Client: The target is an N-acetyltransferase domain-containing protein, and the binder is an antibody Fv, numbered sequentially along each chain.

Target sequence: MIVTRGDAAQLTASVEELADLLVDTVDGGASVGFLAPLDRAAAVTWWTGRVAAVAAGQLAVWTARDGGRIVGTVSLAFPDKPNSRHRAELVKLMVHRAARGQGLGRTLLTTAEEAAVGAGVTLLHLDTESDSPAEHLYRSSGWSRAGMIPDYAESPAGELRPTTLYYKRVGAGAAYAQDPAEAAAGSLTR

Starting design: VH: QVQLQQSGPELVRPGVSVKISCKGSGYTFTDSFMHWVKQSHAKSLEWIGVFIVKLSYANYNQKFKGRATMTVDKSSSTAYMELARLTSEDSAIYYCARSNGSDDNAVNLHYWGQGTSVTVSS VL: DIVLTQSPASLAVSLGQRATISCRASESLLFFGENKLNWFQQKPGQPPKLLISAASNLESGVPARFIGSGSGTDFSLNIHPVEEDDTAMYFCQQLRRNPATFGGGTKLEIK

This is the structural model for those sequences.
């Protein structure tokens, strides 16, 4: 299992595989912004926009490969506002159903967290479907629950579900923490 | 041997459009990220945008969005940049430049066209 | 937009001496351990030529007398020894955030 950050050229070459991972994730019931069934061509189009965001310095994408096949991914989104350079959003943490149960979700999360420190980020945040299995990942990884928003997004099956907001102070931001709420469990992020 | 050959000089009136071509040879055209750069009389350089040829996707400097349109013709290995509603401030040399589309980086401009002079006169 | 300030705007250097060109960025160009700053040379009548990528990586075919250094917001290009062929404009470019931007340029002349 090899985890690497993709530049725009590398991700351009991988768009079809990334689309397959997104389709698998949606077909598996994860709330990542799409309804099932997800058309593969639509997934390719969506990833095309993500490659452009990487080229623009607005997004960083990691891929996990097993035997040359992409089986997982995680992204960091960087705000373009001058007063928000210190924070990043963790998005689209996805593990292929065939690769689950091997700790890859934690590996990807840890990779993104460590990379965020190296990018000068002091605050990470995410939202995830409430009561999803991934909340355990985030809580056990030191993320703090900040609240819940009801009726936030439809599941792939079309049912409105709430989202739970999490945050984590990292790097120099962790040194400023005065009362980090105990955080555990996470999920696939939106 | 990588070459980018641009169309010739343009003399145009204010308010019209100009379309510049950039024909590539010596490489796999679909692997390229094709950039466009403006150089004004003061020698200042401005990035206009990049076209990701494999994905047929254009990403623009916001300053030029809505006026600049980048396209490609894959069959002729030619990139185009059209700039609309020209003013005297658009008088400049316009370059196409490409990065290697492999493991190096989509943004390092290793190969440049010879430049196309555009003069906007009233 | 990230502003790149080059200094000096021009300099004249004797053959064989050292030329130093400064580029200062309005915010850090460091991204995942790499400084997203390039240096270009533009000789009269020619398009720009990439000399150095990632602040210090010398591009293929570029003489070793060109040395890029710096990190974060402060960068320099050193040329030593300066040769007659080095008469050109020199530009820094940042790639950390869209739009990519260039410094205003530094004209190098050989006395």
């Amino acid at each position: 299992m090899i985890v690497t950050r993709g530049d725009a050229a590398q991700l351009t070459a991988s768009v079809e595989e990334l689309a397959d991972l997104l389709v698998d994730t949606v077909d598996g019931g994860a709330s990542v912004g799409f309804l099932a069934p997800l058309d593969r061509a639509a997934a390719v189009t969506w990833w095309t926009g993500r490659v452009a965001a990487v080229a623009a310095g607005q997004l960083a994408v990691w891929t996990a490969r097993d035997g040359g096949r992409i089986v997982g991914t995680v992204s960091l989104a960087f705000p373009d506002k001058p007063n928000s350079r210190h924070r990043a959003e963790l998005v689209k943490l996805m593990v292929h159903r065939a690769a689950r149960g091997q700790g890859l979700g934690r590996t990807l999360l840890t990779t993104a967290e460590e990379a965020a420190v190296g990018a000068g980020v002091t605050l990470l945040h995410l939202d995830t479907e409430s009561d999803s299995p991934a909340e355990h990942l985030y809580r056990s990884s030191g993320w703090s629950r900040a609240g819940m928003i009801p009726d936030y997004a439809e599941s792939p099956a079309g049912e409105l579900r709430p989202t739970t907001l999490y945050y984590k102070r990292v790097g120099a931001g962790a040194a400023y923490a005065q009362d980090p709420a105990e955080a555990a469990a996470g999920s696939l992020t939106r | 041997q990588v070459q980018l050959q641009q169309s010739g000089p343009e003399l145009v009136r204010p308010g019209v459009s100009v379309k510049i071509s950039c024909k590539g040879s010596g490489y796999t055209f679909t692997d390229s990220f094709m950039h466009w750069v403006k150089q004004s009389h003061a020698k200042s350089l401005e990035w206009i945008g990049v076209f990701i040829v494999k994905l047929s996707y254009a990403n623009y400097n916001q300053k030029f969005k809505g006026r600049a349109t980048m396209t490609v013709d894959k069959s002729s290995s030619t990139a185009y940049m059209e700039l609309a509603r020209l003013t005297s401030e658009d008088s400049a040399i316009y370059y196409c430049a490409r990065s290697n589309g492999s493991d190096d980086n989509a943004v390092n401009l290793h190969y440049w066209g010879q430049g196309t002079s555009v003069t906007v006169s009233s | 937009d990230i502003v790149l300030t080059q200094s000096p705007a021009s300099l004249a250097v004797s053959l064989g001496q050292r030329a130093t060109i400064s580029c200062r960025a309005s915010e850090s160009l460091l991204f995942f351990g790499e400084n997203k700053l390039n240096w270009f040379q533009q000789k009269p009548g020619q398009p720009p030529k990439l000399l150095i990528s990632a602040a210090s990586n010398l591009e293929s075919g570029v003489p070793a007398r060109f040395i890029g250094s710096g990190s974060g917001t402060d960068f320099s290009l050193n040329i030593h020894p300066v040769e007659e062929d080095d008469t050109a404009m020199y530009f820094c470019q940042q790639l950390r955030r869209n739009p990519a931007t260039f410094g205003g340029g530094t004209k190098l002349e050989i006395k």

How does it sit?

Consultant: The structures and outcomes here are all unverified predictions from a model, not measurements. Heavy-chain F33, K54, L55 and Y57 lie against the target's helices around A8, T12 and T48. Light-chain F32 occupies a largely hydrophobic patch around target W62 and F78, and light-chain E27 forms a salt bridge with target R85.

Client: The first round combines heavy-chain Y57F with light-chain F31M/R97G. What do the original residues touch?

Consultant: Y57 rests on target T48, G49 and A52, F31 on F78, and R97 on R85, despite their like charges. The combination is expected to hurt badly. F57 and M31 keep their partners, but G97 loses R85, and light-chain R96 and N98 lose hydrogen bonds to the target backbone. Flexible glycine may unsettle that loop, though no replacement is isolated.

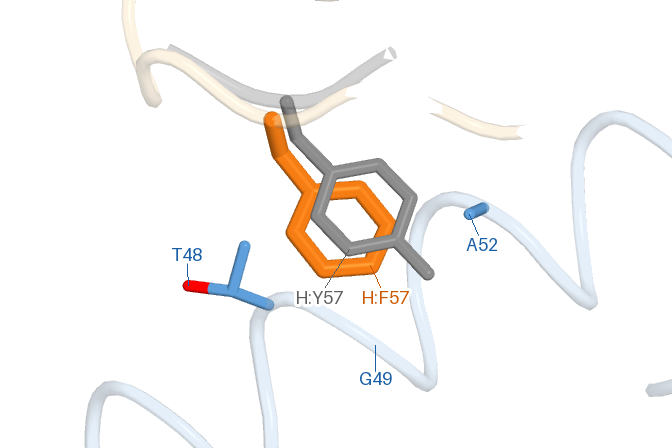
Heavy-chain Y57F beside target T48, G49 and A52, with the old side chain gray, the new one orange and target residues blue. Each close-up shows one of several predicted models, with close polar atoms joined by dashes; a bond that most other predictions lack is treated as absent in the text.

Client: What about heavy-chain N105S?

Consultant: N105 has no lasting contact with the target. The replacement is predicted to be harmless but no gain, and is not kept. Serine makes no lasting contact either.

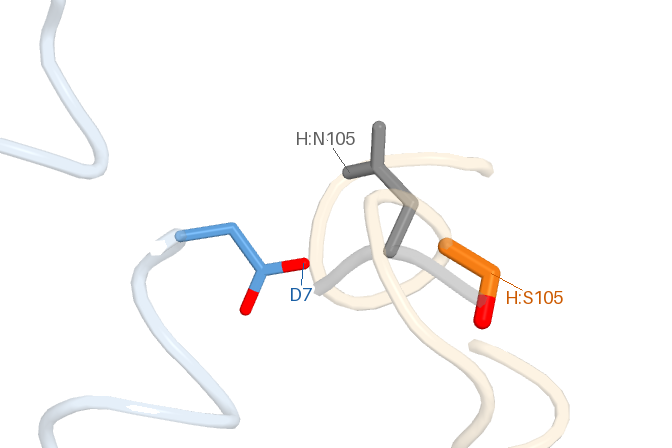
Heavy-chain N105S near target D7.

Client: And heavy-chain I52Y with light-chain F32W?

Consultant: I52 grazes target T12 and V51, while F32 nestles among R5, A60, W62, F78, A115 and A119. The modelled interaction gets much weaker, and no reliable binding arrangement emerges. Both side chains grow, so crowding is plausible.

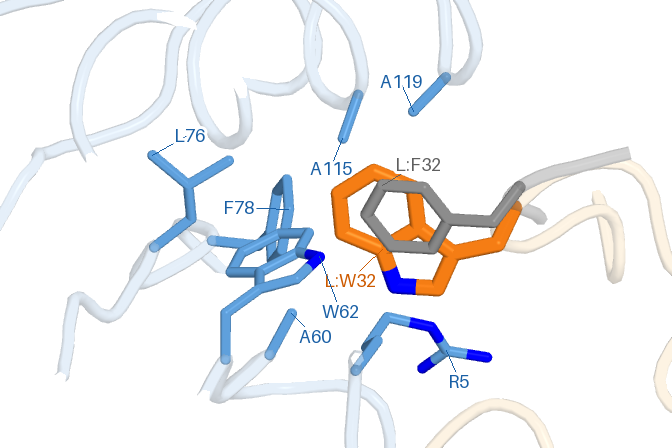
Light-chain F32W among target R5, A60, W62, L76, F78, A115 and A119.

Client: How about heavy-chain L55W/A106E with light-chain R96K?

Consultant: L55 fits against target T12, V15, T48 and V51, A106 brushes A8 and A9, and R96 hydrogen-bonds to the G57 backbone. This set is predicted to be very harmful, leaving the antibody's placement uncertain. Added bulk, a new negative charge or lysine's shorter reach could each be responsible.

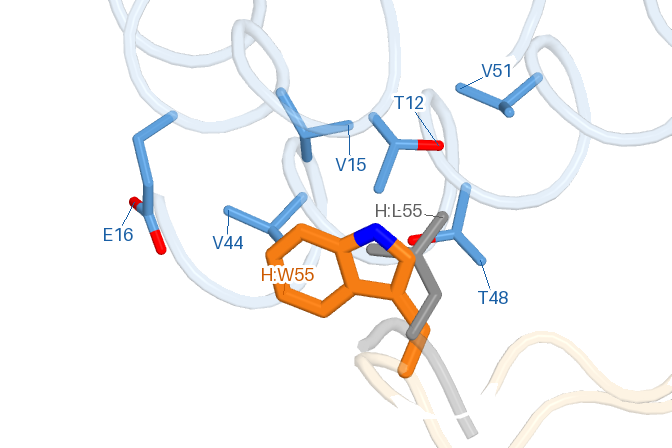
Heavy-chain L55W, overlaid on the earlier design's pose, with target T12, V15, E16, V44, T48 and V51.

Client: What does light-chain F32W do alone?

Consultant: It replaces the phenylalanine in that W62 and F78 patch, and the modelled interaction becomes far weaker. Tryptophan touches the same target residues, with small shifts elsewhere, so the contacts don't explain the drop. The larger ring may simply fit less well.

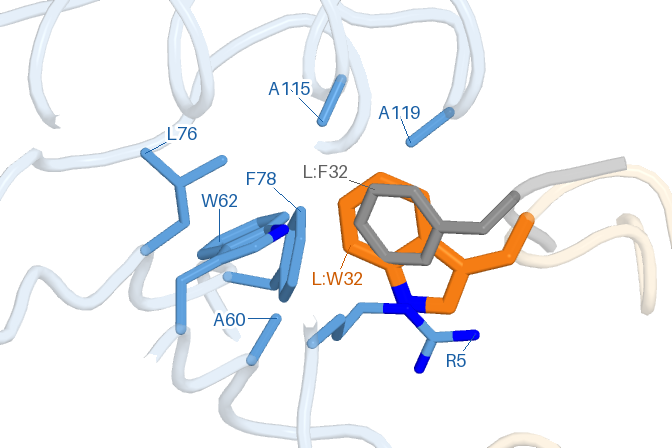
Light-chain F32W with target R5, A60, W62, L76, F78, A115 and A119.

Client: What happens with heavy-chain S102Y/D104S?

Consultant: S102 has no persistent partner, and D104 only skims target D7. The modelled interaction is essentially unchanged, so neither is kept. Y102 finds no partner, while S104 meets D7 and makes a backbone hydrogen bond with A9. Losses elsewhere, including light-chain N98's bond to target A56, may offset that.

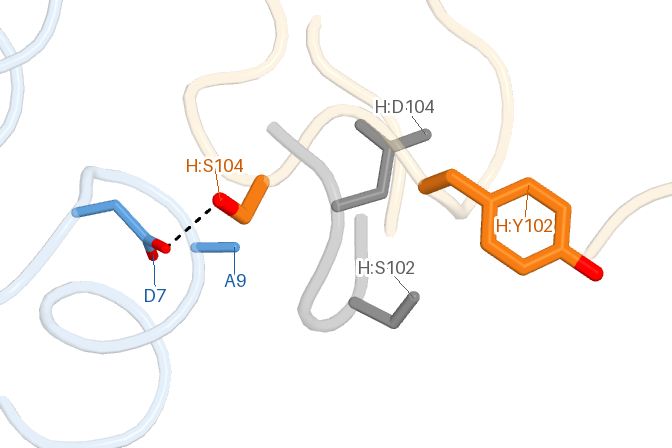
Heavy-chain S102Y/D104S near target D7 and A9.

Client: And heavy-chain K54Q?

Consultant: K54 leans on target T12. The replacement is expected neither to help nor to hurt, and lysine stays. Glutamine leans on T12 too, suggesting the positive charge is dispensable.

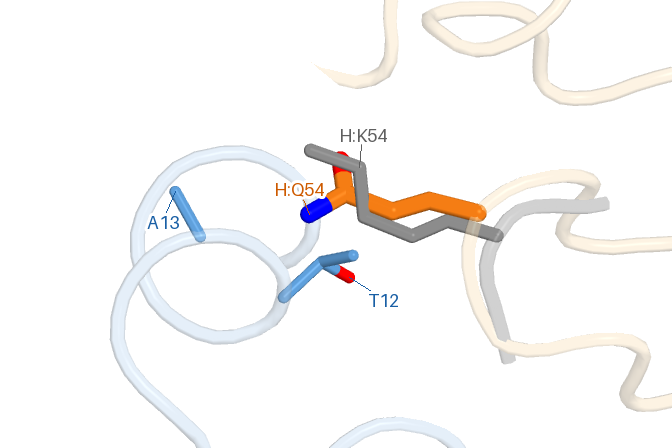
Heavy-chain K54Q beside target T12 and A13.

Client: What of heavy-chain L55D with light-chain F32I/N98S?

Consultant: L55 and F32 fill their largely nonpolar patches, and N98 makes a backbone hydrogen bond with target A56. Together these are expected to hurt greatly, and the model cannot place the antibody with confidence. Putting a charge against valines and removing an aromatic ring are both plausible causes.

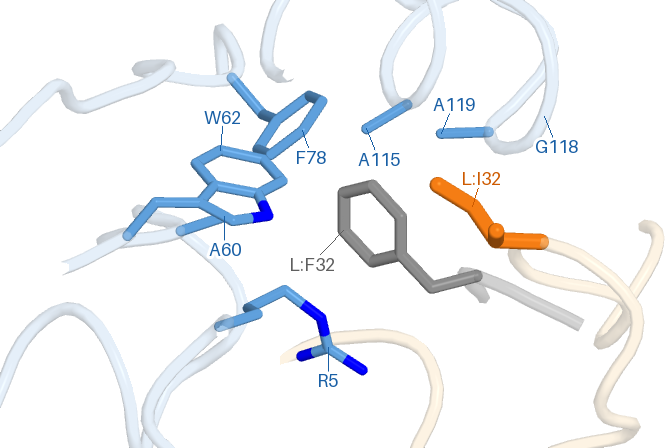
Light-chain F32I, overlaid on the earlier design's pose, with target R5, A60, W62, F78, A115, G118 and A119.

Client: How does light-chain N35H/L95I fare?

Consultant: Neither original residue keeps in contact with the target. The pair is predicted to be helpful, giving the best design so far, and both carry forward. Neither new residue holds a contact, so any effect is presumably indirect, perhaps through loop shape.

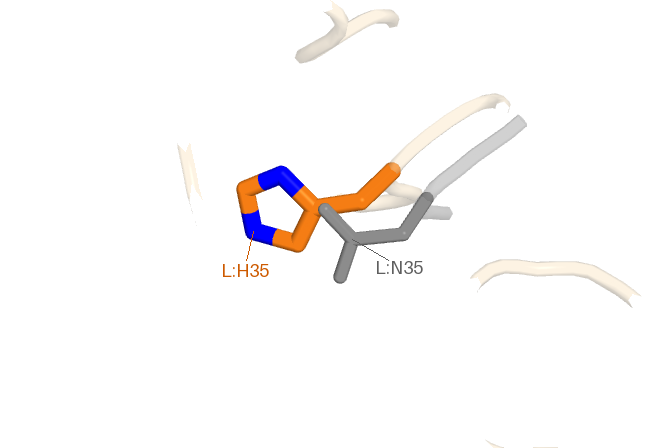
Light-chain N35H, with no target residue close enough to be drawn.

Client: On that design, what about heavy-chain K54L/Y57Q?

Consultant: K54 rests on target T12, and Y57 on T48 and A52. The modelled interaction weakens sharply, with no dependable arrangement of the complex. Losing a flat ring against the helix may matter, but so may the leucine at 54.

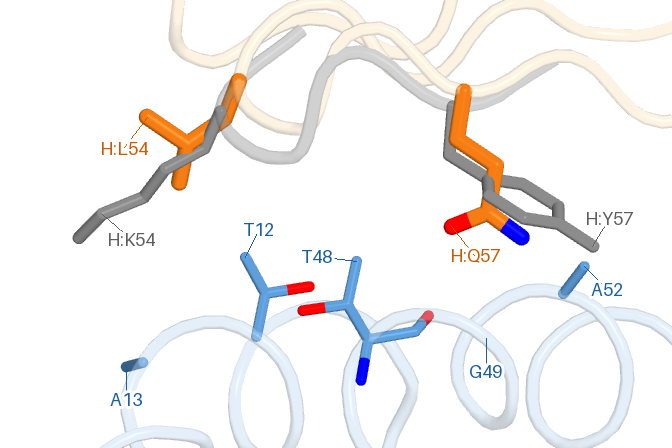
Heavy-chain K54L/Y57Q with target T12, A13, T48, G49 and A52.

Client: And light-chain L30F/R96Q?

Consultant: L30 lightly touches target G118 and A119, and R96 bonds to the G57 backbone. These replacements are predicted to be very harmful. F30 just grazes G118, and Q96 loses the hydrogen bond, perhaps because it is too short. Heavy-chain D104 also loses bonds it has in the best design so far, to target R5 and A8.

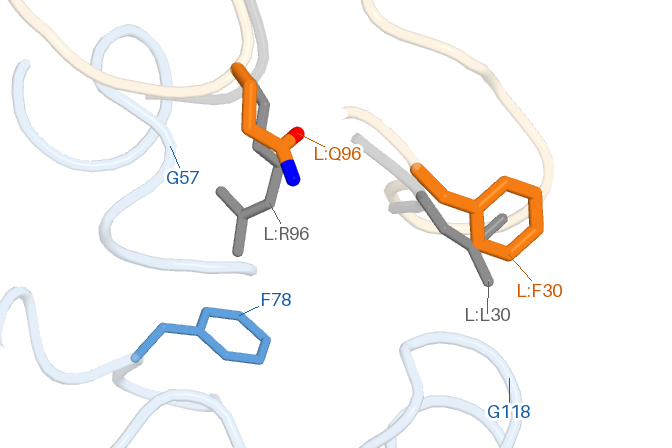
Light-chain L30F/R96Q near target G57, F78 and G118.

Client: What does light-chain N98Q do?

Consultant: N98 sits against target A56, joined backbone to backbone. The modelled interaction gets stronger, and Q98 joins the best design so far. It keeps those contacts and adds a hydrogen bond to the A55 backbone, probably because the extra methylene extends its amide's reach. Heavy-chain D104 loses its bonds here too, so they appear dispensable.

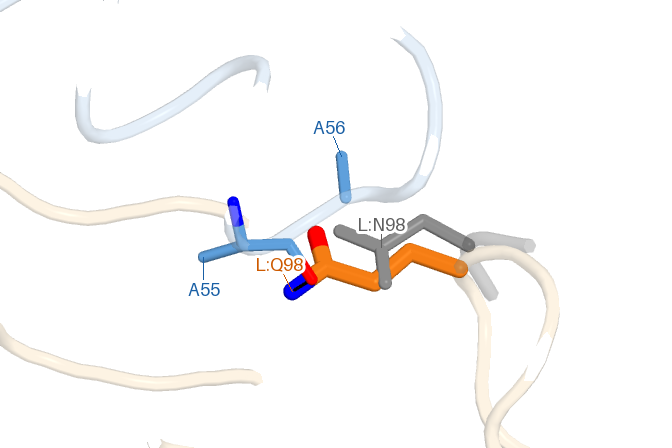
Light-chain N98Q beside target A55 and A56.

Client: What about heavy-chain Y57H/V107N with light-chain G33D?

Consultant: Y57 covers target T48, G49 and A52, V107 has no regular contact, and G33 brushes G118. This set is expected to help, and all three carry forward. H57 keeps a ring against T48 and A52, N107 hydrogen-bonds to the A55 backbone, and D33 still only brushes G118. The new bond is a plausible reason, though credit can't be assigned.

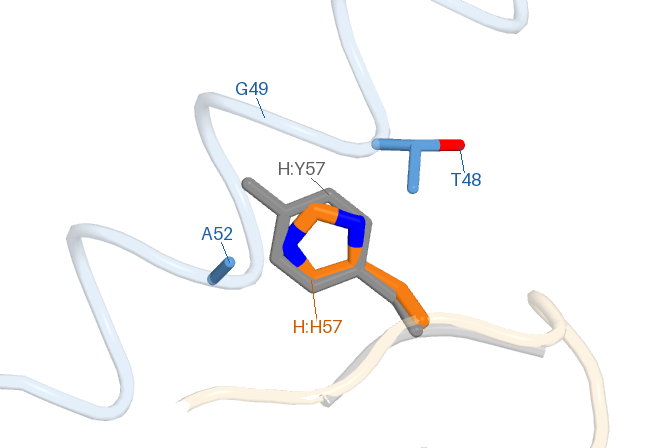
Heavy-chain Y57H with target T48, G49 and A52.

Client: And heavy-chain F33I/K54Q with light-chain F32M?

Consultant: F33 lies on target A8 and A9, and K54 on T12. F32 fills its patch and now also makes a backbone hydrogen bond with G118. The combination is predicted to be severely harmful, with no trustworthy placement, and is dropped. K54Q looked neutral alone earlier, so losing one or both aromatic rings is the likelier cause.

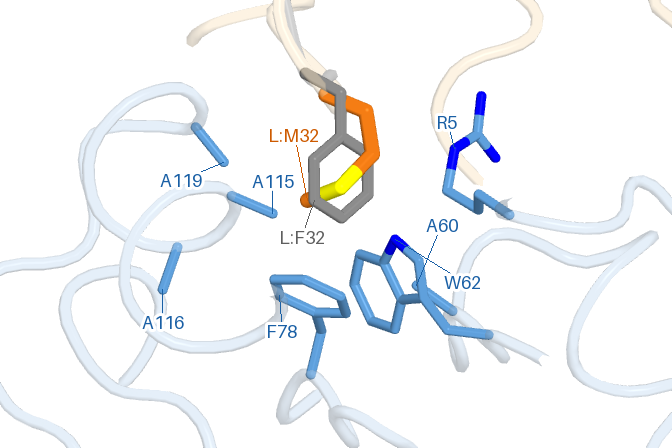
Light-chain F32M among target R5, A60, W62, F78, A115, A116 and A119.

Client: Which design comes out best overall?

Consultant: The one carrying heavy-chain Y57H/V107N and light-chain G33D/N35H/L95I/N98Q. Its modelled interaction is far stronger than the starting design's, and its interface is confidently predicted.

Final design: VH: QVQLQQSGPELVRPGVSVKISCKGSGYTFTDSFMHWVKQSHAKSLEWIGVFIVKLSHANYNQKFKGRATMTVDKSSSTAYMELARLTSEDSAIYYCARSNGSDDNANNLHYWGQGTSVTVSS VL: DIVLTQSPASLAVSLGQRATISCRASESLLFFDEHKLNWFQQKPGQPPKLLISAASNLESGVPARFIGSGSGTDFSLNIHPVEEDDTAMYFCQQIRRQPATFGGGTKLEIK

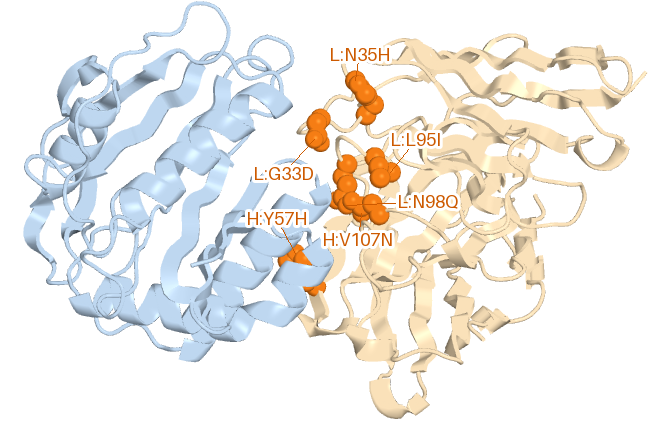
The whole final complex, with the target pale blue, the binder pale orange and side chains that differ from the start as orange spheres.

Client: So what does this target want from a binder?

Consultant: The predictions favor hydrophobic side chains of the right size: light-chain F32 in the target's W62 and F78 patch, heavy-chain L55 against V15 and V51, and heavy-chain F33 on A8 and A9. A ring at heavy-chain 57 seems to suit target T48 and A52, though phenylalanine there appears only in a poorly faring combination.

They also favor polar side chains that reach the target's backbone: light-chain Q98 and heavy-chain N107 to A55, heavy-chain N59 to A52, and light-chain R96 and R97 to G57 and P79. Light-chain E27 supplies the countercharge for target R85.

Avoid tryptophan at light-chain 32, the one replacement predicted to be harmful on its own. Be wary of other replacements there, of bulk or charge at heavy-chain 55, and of shortening light-chain R96 or R97, although that evidence comes only from combinations.